# Tuning a nanobody against a Brevundimonas surface adhesin

The target is a surface-adhesin E family protein from Brevundimonas, possibly a single domain of it. The site combines helices, strands and loops, including a long stretch near the C-terminus.

Target sequence: MHNLLVAILFGSFTSATLQTEPATPPPERLDDAGVSDWLDTYIEMEGWAVIAADGVAVALGSPDGVIVRADGDLQAQIRHEYYRPTTIGPFQTSSNLQTRVIDCEERRHRVISMTLFEGHNLHGQLASQNNDSASWTTPSEGSVAYRVMNRVCRAPSEGESLPLAR

The binder, a 118-residue nanobody, starts as: QVQLQESGGGLVQAGGSLRLSCAASGYGFFMYDFGWYRQAPGKEREFVAAITRRGSTNYADSVKGRFTISRDNAKNTVYLQMNSLKPEDTAVYYCAAADGFLPGPVYWGQGTQVTVSS

Residues are numbered sequentially along each chain, not by an antibody scheme. All mutations are in the binder, whose binding loops are CDR1, CDR2 and CDR3. Nothing here is measured in a lab: the structures are predicted, and each effect is judged from the modelled interface.

## Mutant 1: M31→I, A50→S, P103→R, P105→V

In CDR1, M31 rests against target V50 and A52, while A50 in CDR2 touches target L162. In CDR3, P103 grazes target P156, and P105 lies against target E160 and S161, with a backbone hydrogen bond to S157.

Together, the mutations are predicted to strengthen binding, and all four are carried forward. I31 keeps only target V50, S50 adds a hydrogen bond to the target's P163 backbone, R103 meets target P63 and forms a salt bridge with D64, and V105 pairs backbones with target E160. The new polar contacts may explain the gain, but this mutant cannot separate their contributions.

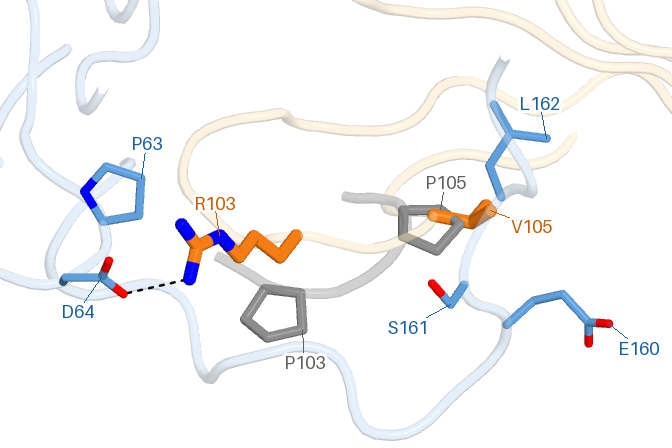
P105→V and P103→R near target P63, D64 and E160, with old side chains gray, new ones orange and target residues blue. In every panel, a dashed line is a polar contact in that particular model; the text goes by what most predictions agree on, which may be fewer bonds.

## Mutant 2: V105→R

V105 sits against target E160, and its backbone hydrogen-bonds to target S157 and E160.

With arginine, the design is predicted to bind worse, so valine stays. R105 bonds to the target backbone at R154 and S157, but the pose shifts and binder Y37 loses its close fit with target E160 and L162. Repulsion from the nearby target R154 may contribute.

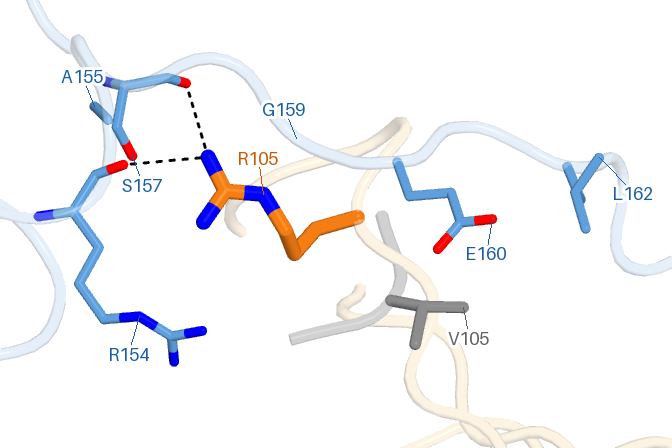
V105→R beside target R154, S157, G159 and E160.

## Mutant 3: F101→V

In CDR3, F101 nestles among target I51, G61, S62, P63, V66, R151 and V152.

The predicted effect is strongly negative, and F101 is retained. Valine reaches only target I51 and G61. It probably leaves empty much of a largely nonpolar pocket that the aromatic ring fills.

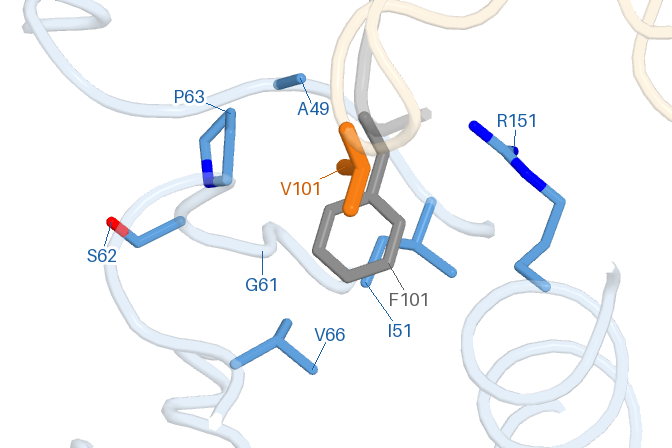
F101→V among target I51, G61, P63, V66 and R151.

## Mutant 4: R53→H

R53 in CDR2 reaches a target helix, hydrogen-bonding to S36 and forming a salt bridge with D40.

Histidine is predicted to weaken binding and is not kept. It only brushes target S36, and the salt bridge is gone. Being shorter and mostly uncharged, it is likely a poor partner for the aspartate.

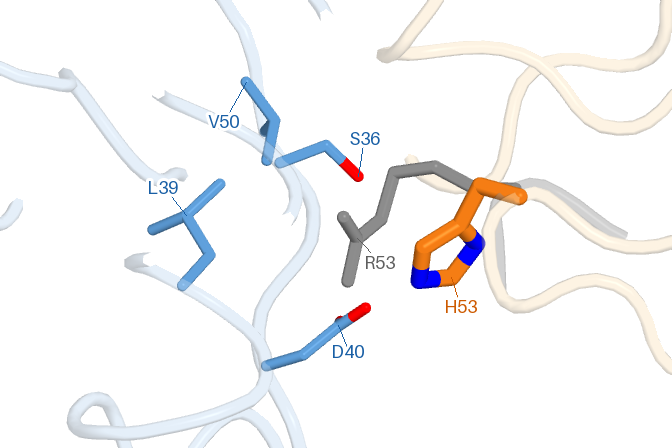
R53→H facing target S36, L39 and D40.

## Mutant 5: D99→E

D99 in CDR3 forms a salt bridge with target R151.

This mutation is predicted to diminish binding, so aspartate remains. E99 keeps the bridge and leans against the arginine, but binder Y107 loses its contacts with target R154. The extra length may disturb CDR3 enough to outweigh some new CDR1 contacts.

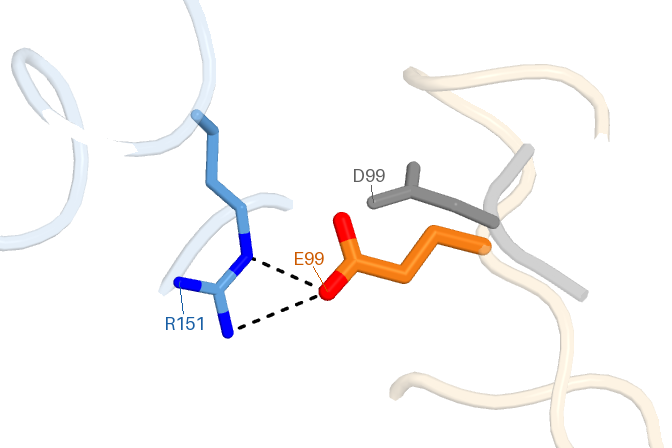
D99→E next to target R151.

## Mutant 6: Y27→L, D33→P, S50→G, L102→T

In CDR1, Y27 touches target A52 and R147 and bonds to the A53 backbone, while D33 meets target L164. S50 holds target L162 and P163, and L102 in CDR3 lies against target R154.

The mutant is predicted to bind far worse than the best design so far and is dropped. P33 still meets target L164, but L27, G50 and T102 make only glancing contact, and binder R103 loses its bridge to target D64. Shrinking several side chains probably loosens the fit, though the blame cannot be assigned to one.

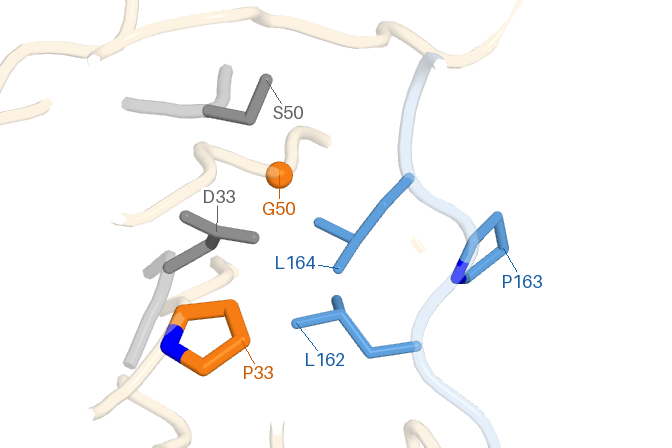
S50→G and D33→P along target L162, P163 and L164.

## Mutant 7: R53→S

In the best design so far, R53 still engages target S36 and D40.

Serine has a negative predicted effect, and arginine stays. Like histidine, it hardly reaches target S36 and offers no salt bridge. Both results suggest that this position needs length and positive charge.

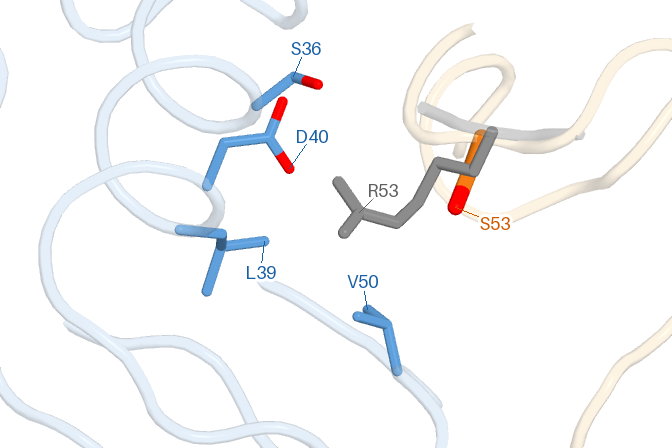
R53→S facing target S36, L39 and D40.

## Mutant 8: G35→L, S50→R, L102→N, G104→K

G35 in CDR1 skims target L162, and G104 in CDR3 skims target S157 and E160. S50 contacts target L162 and P163, and L102 rests on target R154.

The combination is predicted to weaken binding and is set aside. L35 meets target L162 and P163, N102 bonds to the target's R151 backbone, and K104 reaches target P156, G159 and S161. However, R50 lacks serine's hydrogen bond, and binder D33 and Y37 lose contacts along the target's C-terminal stretch. Crowding there is plausible, although no mutation is tested alone.

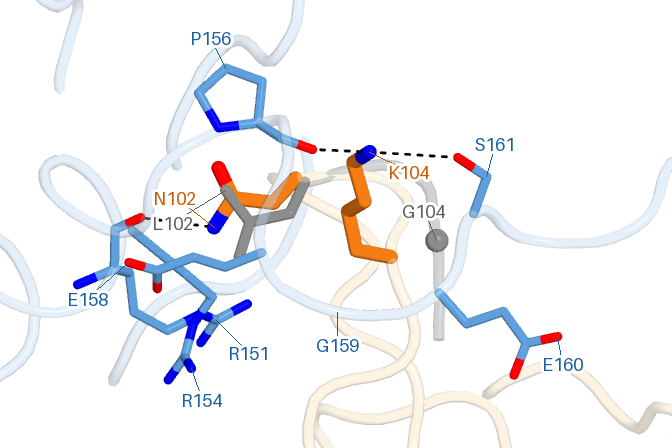
G104→K and L102→N near target R151, R154, P156, G159 and S161.

## Mutant 9: Y27→V, S56→L, N58→Y, V106→Y

Y27 engages target A52, A53 and R147. In CDR2, S56 grazes target A165, while N58 bonds to the target's P163 backbone and touches L164 and A165. V106 in CDR3 contacts target R154.

Binding is predicted to diminish sharply, and none of these is kept. V27 and L56 have no lasting target contact, Y58 retains only target A165, and Y106 switches to target E160, S161 and L162. The hydrogen bonds lost with binder Y27 and N58 may be part of the cost.

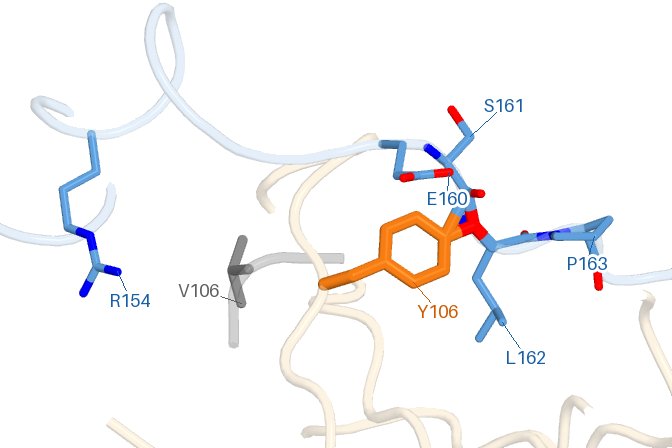
V106→Y near target R154, E160, S161 and L162.

## Mutant 10: F34→I

F34 in CDR1 makes only faint contact with target L162.

The isoleucine version is predicted to bind worse, so F34 stays. I34 is just as peripheral, and contacts elsewhere show both gains and losses. They do not clearly explain the result.

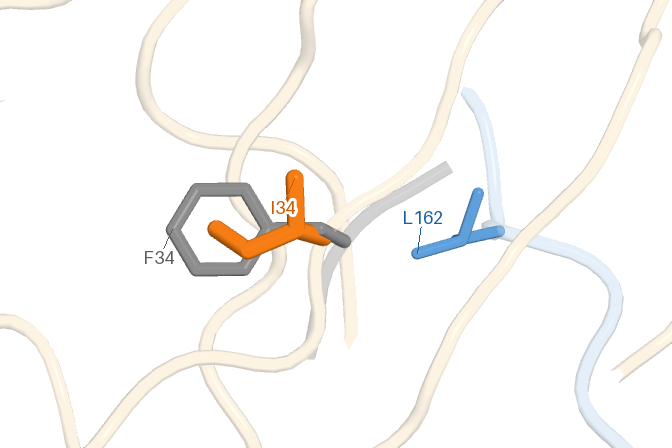
F34→I near target L162.

## Mutant 11: D33→S

D33 rests against target L164.

The predicted effect is negative, and aspartate is retained. Serine touches the same leucine, so the contacts offer no explanation.

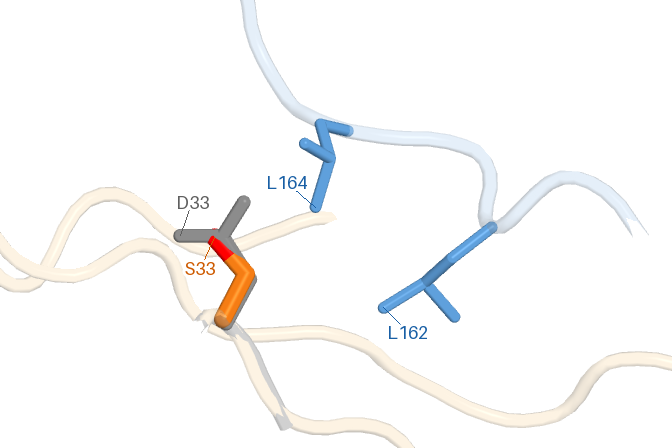
D33→S beside target L162 and L164.

## Mutant 12: G104→R

With no side chain, G104 scarcely meets target S157 and E160.

Arginine is predicted to boost binding and joins the best design so far. It lies along target S157, E158 and G159 and hydrogen-bonds to the backbone of R154 and S157. Arginine is a good donor to backbone carbonyls, which likely outweighs the contacts that binder V105 gives up. The lysine in mutant 8 came with other mutations, so it is no direct comparison.

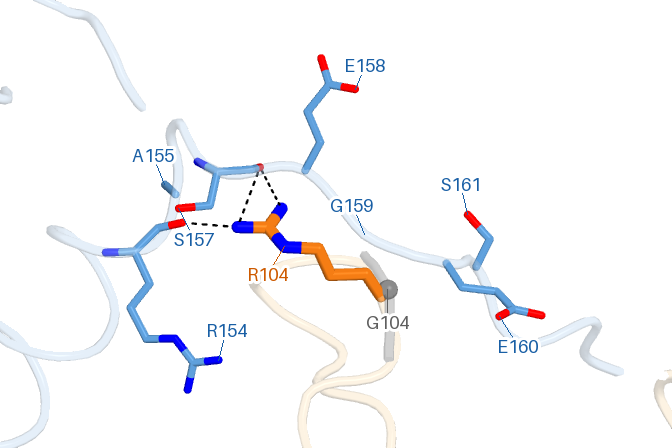
G104→R along target R154, S157, E158 and G159.

## Mutant 13: S50→A

S50 touches target L162 and bonds to the P163 backbone. Alanine restores the starting residue.

The reversal is predicted to weaken binding, so serine stays. A50 still touches target L162 but loses the hydrogen bond, and binder R104 loses its bond to target S157. This isolates one mutation from mutant 1 and suggests that the hydroxyl is useful.

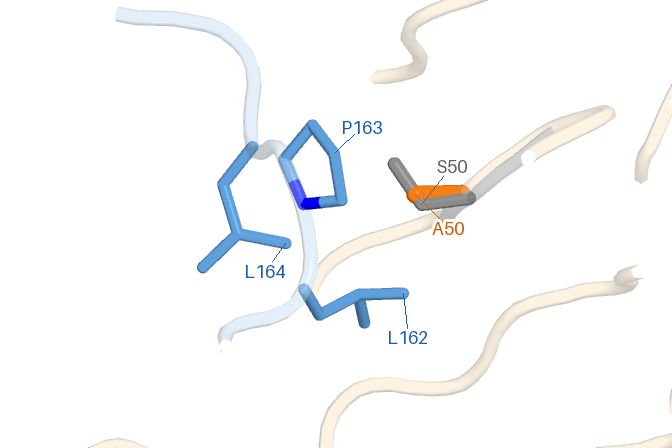
S50→A beside target L162, P163 and L164.

## Mutant 14: L102→T

L102 now lies against R151, R154 and A155 on a target helix.

With threonine, the nanobody is predicted to bind worse, and leucine remains. T102 only skims the target arginines, and binder R104 loses its hydrogen bonds to the target backbone. Leucine probably covers the nonpolar stems of those arginines better.

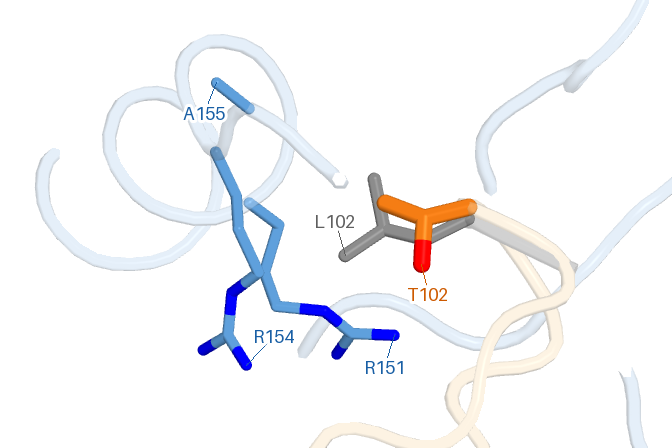
L102→T against target R151, R154 and A155.

## Mutant 15: G28→R

G28 in CDR1 just brushes target D32.

The predicted effect is positive, and R28 is carried forward. It forms a salt bridge with target D32 and bonds to the backbone of target L30 and A53, while binder F29 and F30 also gain contacts. A long, positive side chain seems to suit this acidic edge of the site.

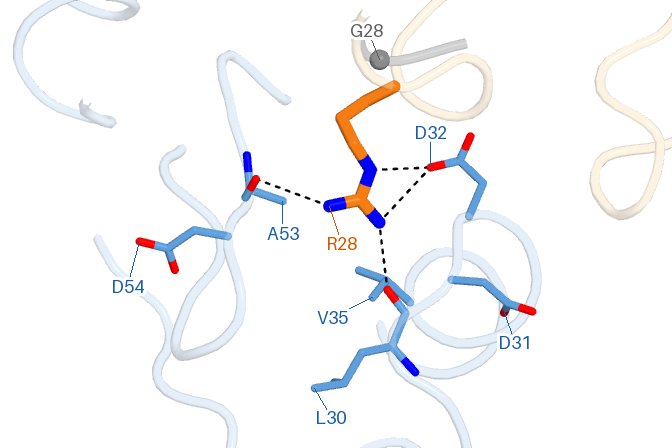
G28→R near target L30, D32 and A53.

## Mutant 16: Y27→W, F30→A, T52→I, D99→Q

Y27 contacts target A52, A53 and R147, and F30 in CDR1 sits among target D32, V35, S36, L39, V50 and A53. T52 in CDR2 touches target L164, and D99 pairs with target R151.

This mutant is predicted to bind far worse and is discarded. It cannot be placed reliably on the target, so its contacts are unknown. Losing the F30 ring and the D99 charge are plausible causes, but neither is isolated.

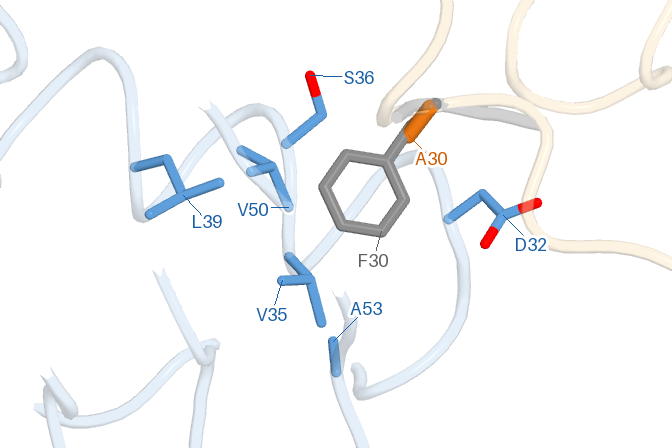
F30→A, laid onto the earlier design's pose, among target D32, V35, S36, L39, V50 and A53.

## Mutant 17: L102→D

L102 rests on target A155 and the positively charged R151 and R154.

Aspartate is predicted to diminish binding, so leucine is kept. D102 forms salt bridges with both target arginines, yet binder R103 loses target P63 and D64, and binder F101 loses target V152. As with threonine, a small polar residue seems a poor substitute for leucine's nonpolar surface, even when the charges match.

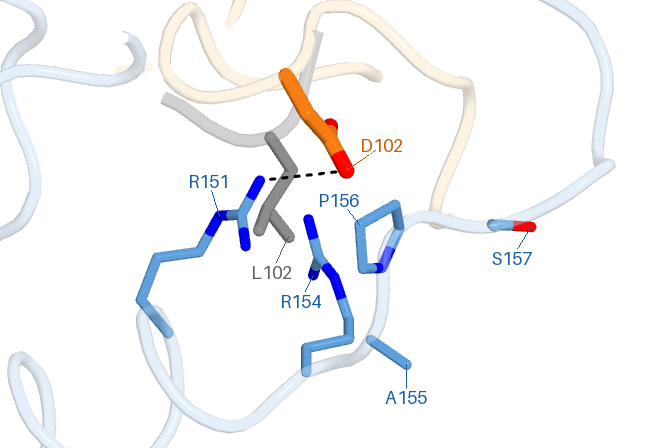
L102→D against target R151, R154 and A155.

## What this target wants

The best design overall is mutant 15, which is predicted to bind far better than the start. It carries G28→R, M31→I, A50→S, P103→R, G104→R and P105→V.

Final sequence: QVQLQESGGGLVQAGGSLRLSCAASGYRFFIYDFGWYRQAPGKEREFVASITRRGSTNYADSVKGRFTISRDNAKNTVYLQMNSLKPEDTAVYYCAAADGFLRRVVYWGQGTQVTVSS

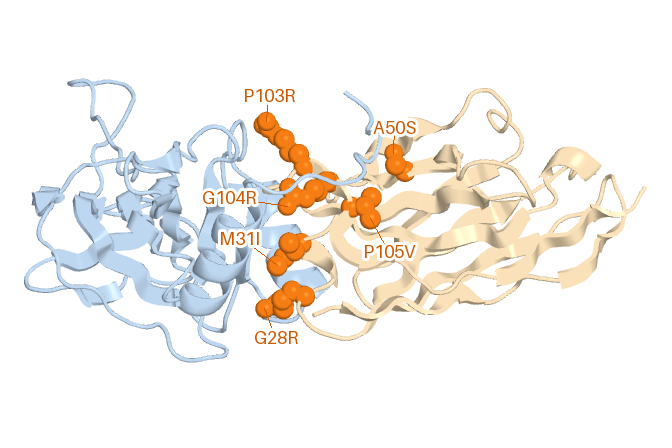
The final complex, with the target pale blue, the binder pale orange and side chains that differ from the start as orange spheres.

The predictions favor large nonpolar anchors on the binder: an aromatic F101 in the pocket around target I51 and V66, and L102 against target R151 and R154. Binder Y27 and F30 also look important, though they are only mutated alongside other residues.

Around these anchors, the models favor long, positive side chains. Binder R28, R53 and R103 pair with target D32, D40 and D64 respectively, while binder R104 bonds to the target backbone. Binder position 99 prefers aspartate to glutamate opposite target R151. The target's C-terminal stretch lies across binder Y37, F47, S50 and N58, with a small hydrogen-bond donor preferred at position 50.

The predictions argue against shrinking the anchors, making binder position 102 polar, or placing arginine at 105, close to target R154. They also favor keeping binder D33 and F34, for reasons the contacts do not reveal.